User: An arginine on a target loop sits beside a largely hydrophobic patch of helices. The target is a YscG-family type III secretion protein from Vibrionaceae, and the binder is a 68-residue minibinder.

Target: MNKEMHLLLAEVGLMATGIHRHQEAETIAEYLDSQGVEESVVAMIRALNLMNRGLYQEAHAFLEPLCASLPNLVSLAALAAGKAGLKSKAEYWLDIALKGSGEDQAFSMSFSQDLRSL

Starting binder: SREEIIKYLEERLSKETKPKRREGIEILIEYMKAKTQEEVDKAIKKLEDMDDPDFFFFKGFLPQPPKN

What can we learn?

Model: Every structure and outcome here is computed, with no experiment behind it. Each design replaces binder residues in the current lead, initially the starting binder, and is compared with it.

User: Binder Glu11 forms a salt bridge with that arginine, target Arg21. Leu28 rests against target Met5, Leu8 and Leu9, and Leu62 grazes target Met44. What does p.Glu11Lys + p.Leu28Met + p.Leu62Ile do?

Model: Predicted binding is sharply reduced, with no reliable placement. Lysine may repel Arg21, but no replacement is isolated.

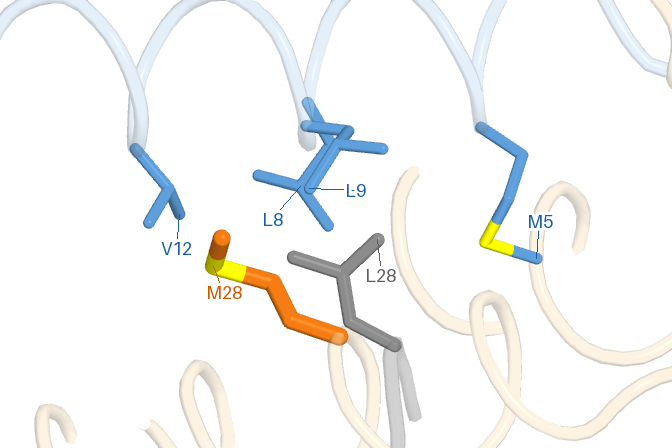
Binder p.Leu28Met is overlaid on the earlier pose near target Met5, Leu8 and Leu9, with the old side chain gray, the new orange and target residues blue. Only one of the repeated predictions is pictured each time, with dashes for its possible hydrogen bonds; the text goes by what most predictions agree on, which may be fewer bonds.

User: In the first helix, Ile5 touches target Thr27, Ile28 and Tyr31, and Tyr8 covers target Val12, Ala16, Arg21 and Glu24. Third-helix Leu47 meets target Glu4 and Met5. What about p.Ile5Ala + p.Tyr8Phe + p.Leu47Val?

Model: The calculation strongly disfavors it and leaves the pose uncertain. Two smaller side chains and a missing hydroxyl may loosen the fit.

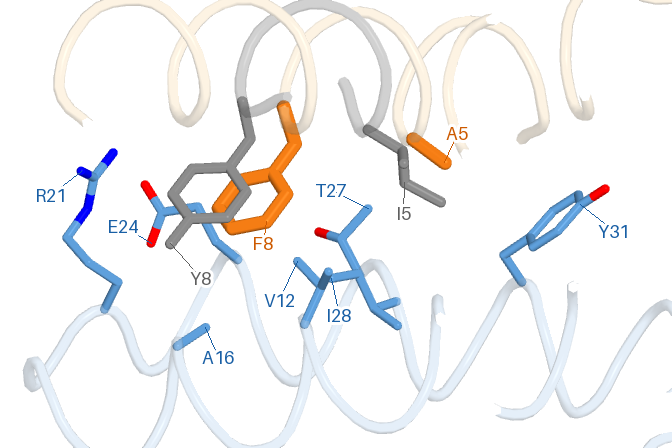
Binder p.Tyr8Phe + p.Ile5Ala appears with target Arg21, Glu24 and Ile28.

User: And p.Ile5Gly + p.Glu48Arg + p.Phe56Arg? Besides Ile5's contacts, Glu48 brushes target Glu4, and loop residue Phe56 lies against target Glu11.

Model: It is far less likely to bind, by the model, and has no dependable pose. Glycine could sacrifice both packing and helix stability, though the arginines may contribute.

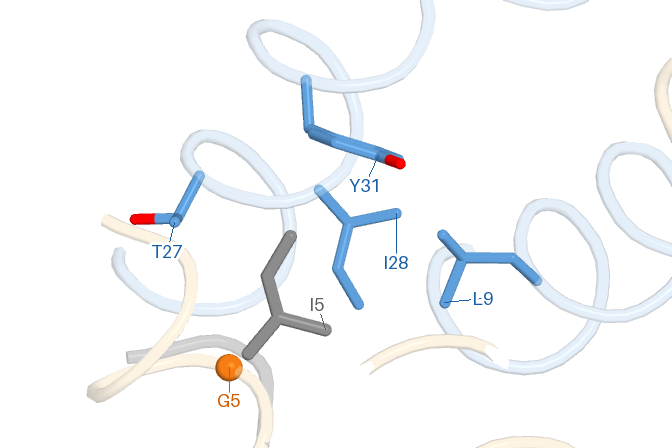
Binder p.Ile5Gly is overlaid near target Thr27, Ile28 and Tyr31.

User: Binder Tyr31 touches target Met5 and hydrogen-bonds to target His6, while Pro66 has no lasting contact. How does p.Tyr8Trp + p.Tyr31Asn + p.Pro66Tyr fare?

Model: Predicted binding is greatly reduced, and the new contacts are unresolved. Asparagine may be too short to stand in for tyrosine.

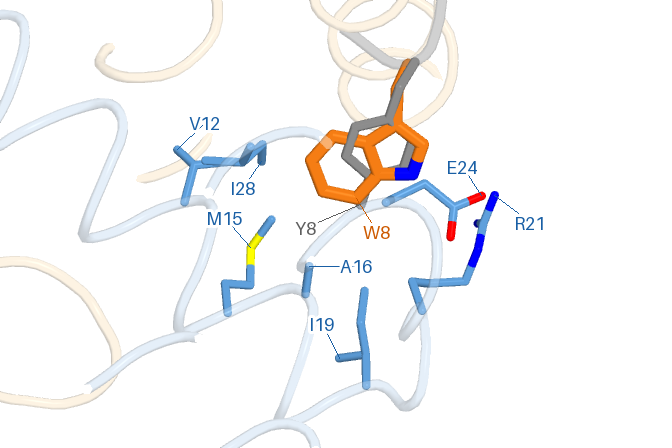
Binder p.Tyr8Trp appears with target Val12, Met15 and Arg21.

User: First-helix Arg12 just reaches target Ile19. What happens with p.Arg12Met?

Model: Predicted binding is essentially unchanged, so the current lead stays. Methionine settles against target Val12 without evident benefit.

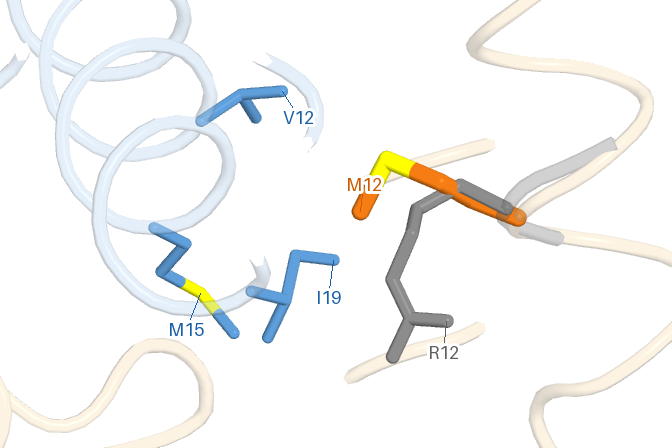
Binder p.Arg12Met is shown with target Val12, Met15 and Ile19.

User: Second-helix Met32 leans on target Tyr31. What about p.Met32Val?

Model: This replacement alone is strongly disfavored by the calculation, leaving no trustworthy pose. Valine is shorter and branches near the backbone, so it may miss the ring or strain the helix.

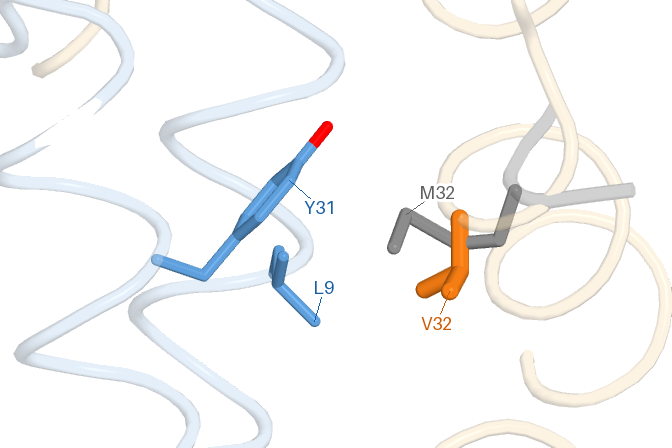
Binder p.Met32Val is overlaid near target Leu9 and Tyr31.

User: What does p.Tyr8Trp do alone, where tyrosine covers target Val12, Ala16, Arg21 and Glu24?

Model: The design is less likely to bind, by the model. Tryptophan keeps those partners and adds target Ile28, but the binder shifts, perhaps to accommodate the larger ring. Binder Arg12 gains target Met15, while binder Leu9 loses target Val12.

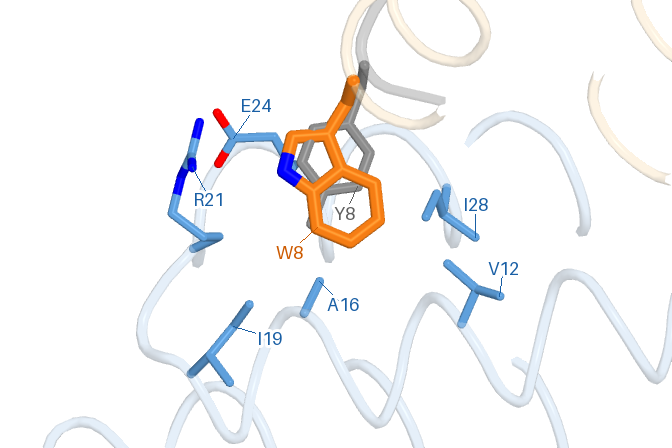
Binder p.Tyr8Trp appears with target Ala16, Glu24 and Ile28.

User: Loop residue Phe55 contacts target Leu8 and Glu11. How about p.Tyr8Arg + p.Phe55Ala + p.Leu62Ile?

Model: Predicted binding is heavily reduced, with no settled placement. Removing two rings and putting positive charge near target Arg21 could both matter.

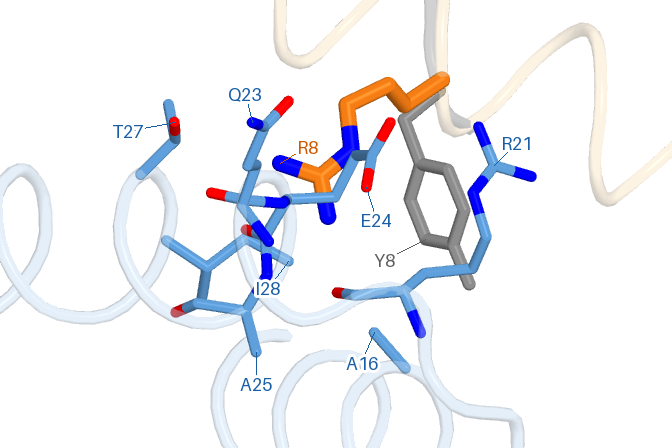
Binder p.Tyr8Arg is overlaid near target Arg21 and Glu24.

User: Third-helix Ala43 lightly touches target Met5. What follows from p.Ala43Ile?

Model: By the model, binding becomes much less likely, and the pose is unclear. There may be room here only for a small side chain.

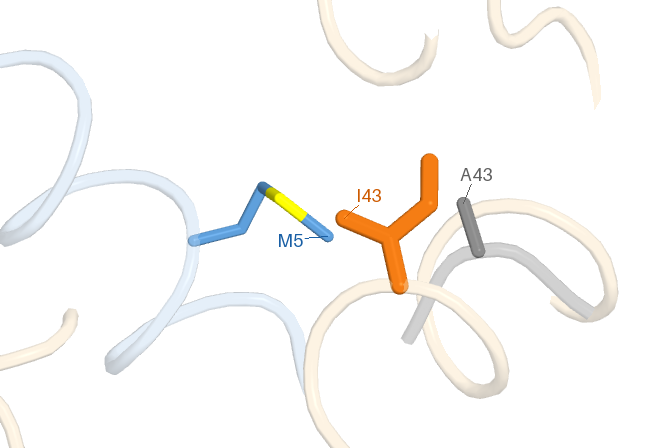
Binder p.Ala43Ile is overlaid beside target Met5.

User: Binder Phe57 holds target Glu11 through packing and a backbone hydrogen bond, and Phe58 touches target Leu14. What of p.Leu28Phe + p.Phe57Leu + p.Phe58Leu?

Model: The calculation disfavors it heavily and finds no convincing arrangement. Phenylalanine may crowd Leu28's place against target Met5, Leu8 and Leu9, although the loop also loses two rings.

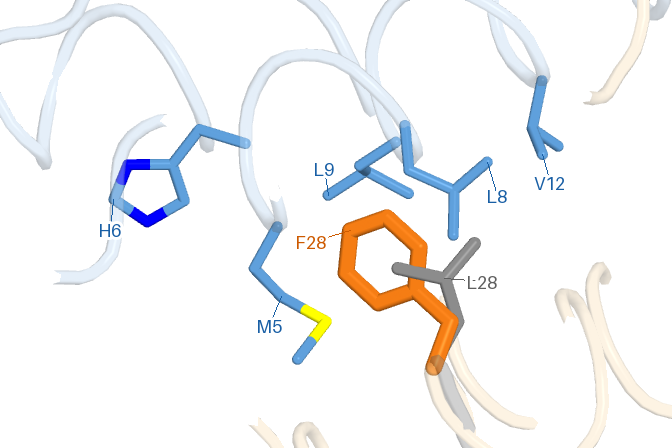
Binder p.Leu28Phe is overlaid near target Met5, Leu8 and Leu9.

User: And p.Phe57Asp alone, at that contact with target Glu11?

Model: Predicted binding is severely reduced, with no credible pose. Aspartate probably gives up the ring's packing while bringing negative charge toward the glutamate.

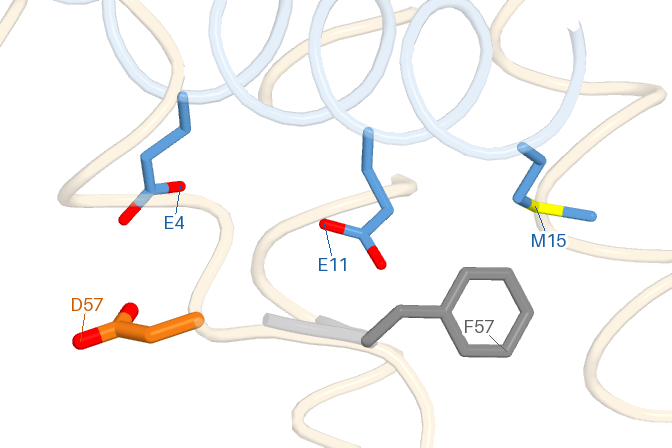
Binder p.Phe57Asp is overlaid near target Glu4, Glu11 and Met15.

User: Binder Val40 skims target Asn2, Phe56 meets target Glu11, and Phe61 grazes target Met44. What about p.Val40Lys + p.Phe56Glu + p.Phe61Tyr?

Model: It is far less likely to bind, by the model, and cannot be placed reliably. Repulsion from target Glu11 is plausible but not isolated.

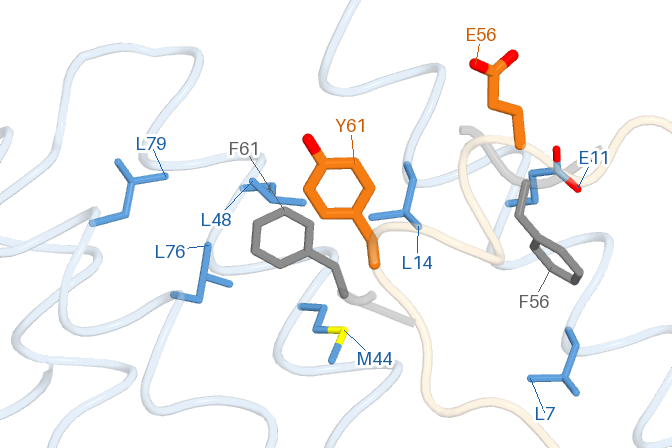
Binder p.Phe61Tyr + p.Phe56Glu appears with target Glu11, Met44 and Leu76.

User: Binder Arg2 lies against target Tyr31 and hydrogen-bonds to it. With Phe56 on target Glu11 and Phe58 on target Leu14, how does p.Arg2Lys + p.Phe56Leu + p.Phe58Tyr fare?

Model: The calculation favors it, and it becomes the current lead. Lys2 keeps the packing without the hydrogen bond, Leu56 meets target Leu8, and Tyr58 brushes target Glu11. Binder Tyr8 gains target Ile28, while binder Arg12 nears the like-charged target Arg21. Pairing two hydrophobic leucines may help, but the credit belongs to the set.

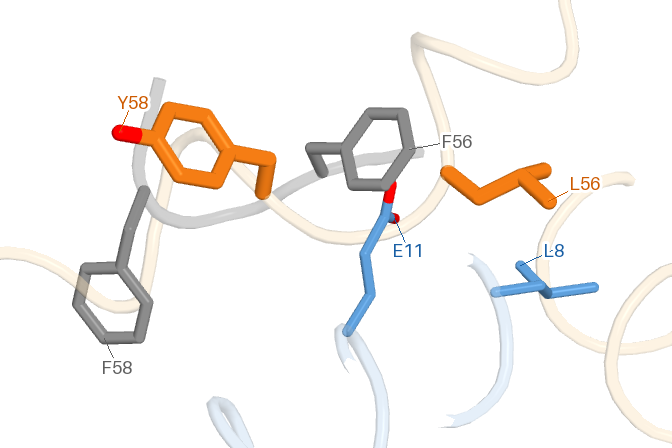
Binder p.Phe58Tyr + p.Phe56Leu appears near target Leu8 and Glu11, with the old binder overlaid on the new pose.

User: With those contacts in place, what does p.Tyr8Asn + p.Leu56Phe + p.Tyr58Arg do?

Model: Predicted binding is greatly reduced, and the pose becomes uncertain. Asparagine probably cannot cover Tyr8's broad patch, though the loop replacements may also hurt.

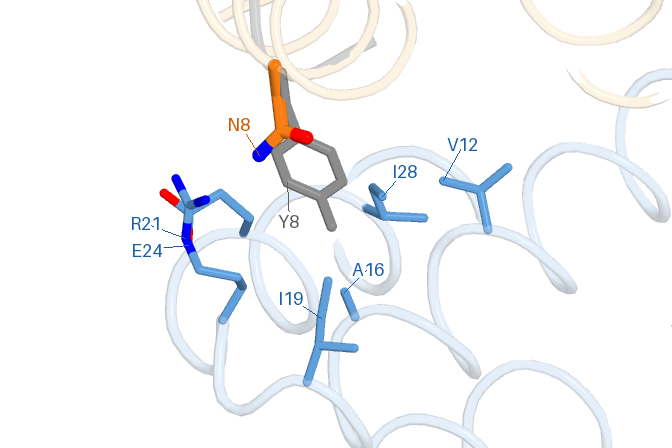
Binder p.Tyr8Asn is overlaid near target Ala16, Arg21 and Glu24.

User: And p.Tyr8Gln + p.Met32Ile + p.Leu47Ala, affecting that patch and the contacts with target Tyr31, Glu4 and Met5?

Model: It is strongly disfavored by the calculation, with no dependable placement. Packing may suffer on all three binder helices.

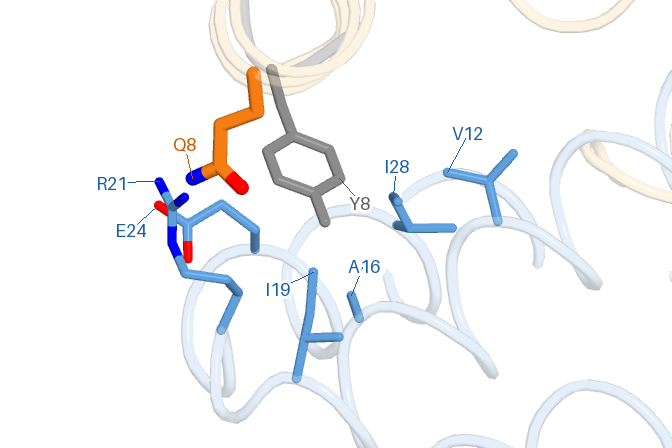
Binder p.Tyr8Gln is overlaid near target Val12, Arg21 and Ile28.

User: In the current lead, Phe55 has no consistent target partner. What about p.Phe55Tyr?

Model: Predicted binding stays about the same, so the replacement is not kept. Tyrosine finds no steady partner either, which may explain why.

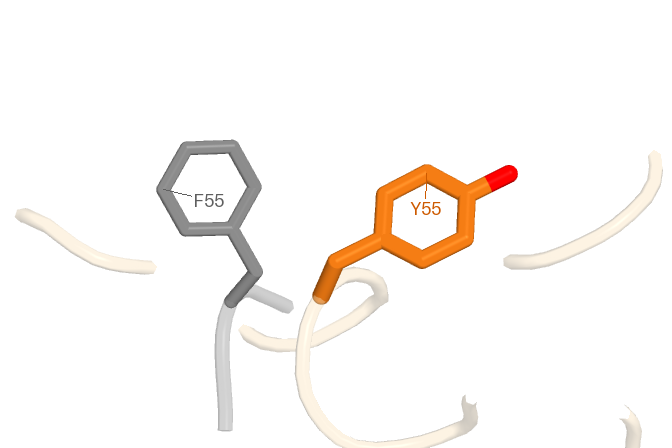
Binder p.Phe55Tyr is shown with no target residue close enough to draw.

User: Binder Tyr8 now spans target Val12, Ala16, Arg21, Glu24 and Ile28. What happens with p.Tyr8Val?

Model: Binding is less likely, by the model. Valine retains only Glu24 and Ile28, suggesting it is too small. As the pose shifts, binder Ile5 reaches target Leu9 and binder Arg12 forms a salt bridge with target Glu24, but binder Tyr31 loses its hydrogen bond to target His6.

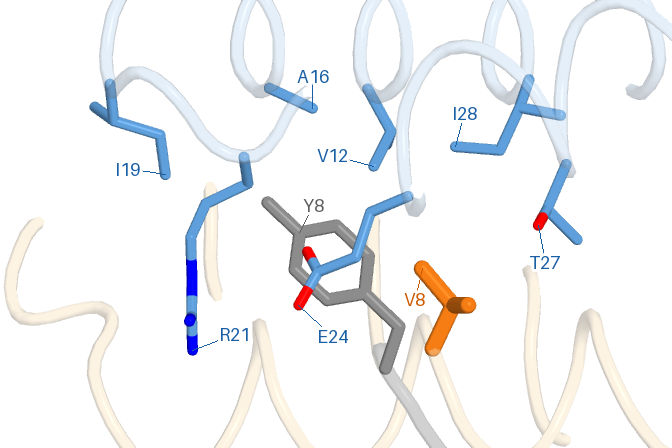
Binder p.Tyr8Val appears with target Arg21, Glu24 and Ile28.

User: Binder Arg12 rests on target Ile19, close to target Arg21. How does p.Arg12Leu fare?

Model: Predicted binding is improved, making this the current lead. Leucine nestles against target Met15. Binder Phe55 and Leu56 gain backbone hydrogen bonds to target Glu11, and Tyr58 packs against it. Binder Tyr8 and Leu9 lose target Val12, and Tyr8 also loses target Ile28. Relieving repulsion may help, but uncharged methionine makes no clear difference in the starting binder, so leucine's shape or the intervening replacements probably matter.

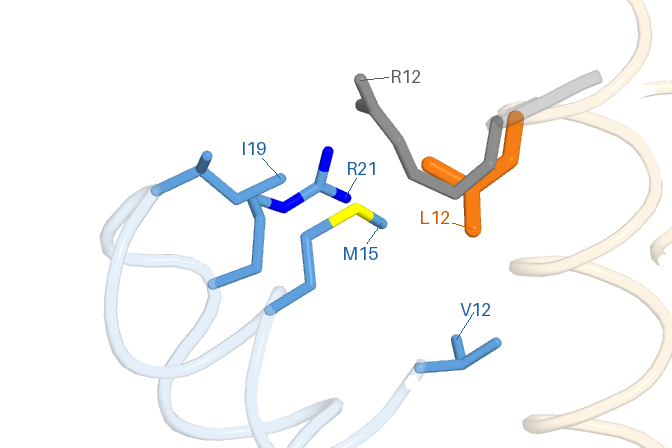
Binder p.Arg12Leu appears with target Met15, Ile19 and Arg21.

User: Which design is best overall?

Model: The calculation favors p.Arg2Lys + p.Arg12Leu + p.Phe56Leu + p.Phe58Tyr far above the start, with a confidently predicted interface.

Final binder: SKEEIIKYLEELLSKETKPKRREGIEILIEYMKAKTQEEVDKAIKKLEDMDDPDFLFYKGFLPQPPKN

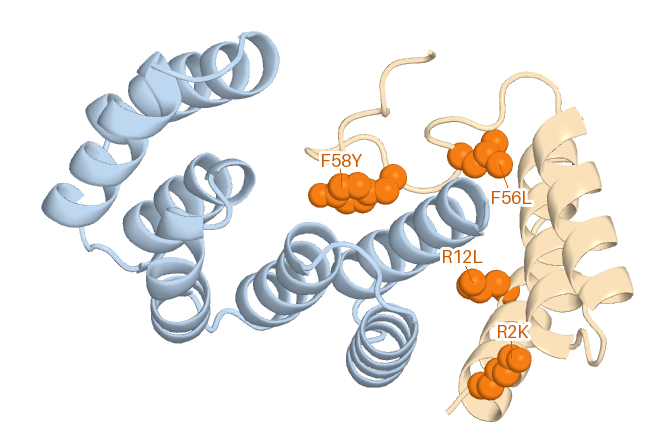
The whole complex shows the target pale blue, the binder pale orange and the replaced side chains as orange spheres.

User: What does this target want from a binder?

Model: The predictions favor closely fitted hydrophobic packing with a few polar anchors. On the binder's first helix, that means Ile5 against target Ile28, Tyr8 across target Ala16, Arg21 and Glu24, Leu12 against target Met15, and Glu11 paired with target Arg21.

Binder Ile27, Leu28, Tyr31 and Leu47 surround target Met5, with that tyrosine hydrogen-bonding to target Asn2 and His6, while the binder's flexible Met32 reaches target Tyr31. In the binder's loop, the backbone of residues 55 to 57 holds target Glu11, Phe57 covers target Leu8, Val12 and Met15, and Phe61 meets target Leu76, Leu79 and Phe107. Many of these roles rest on modelled contacts alone.

Single replacements argue against tryptophan or valine at binder position 8, valine at 32, isoleucine at 43 and aspartate at 57. More tentatively, the predictions favor keeping added positive charge away from target Arg21 and negative charge away from target Glu11.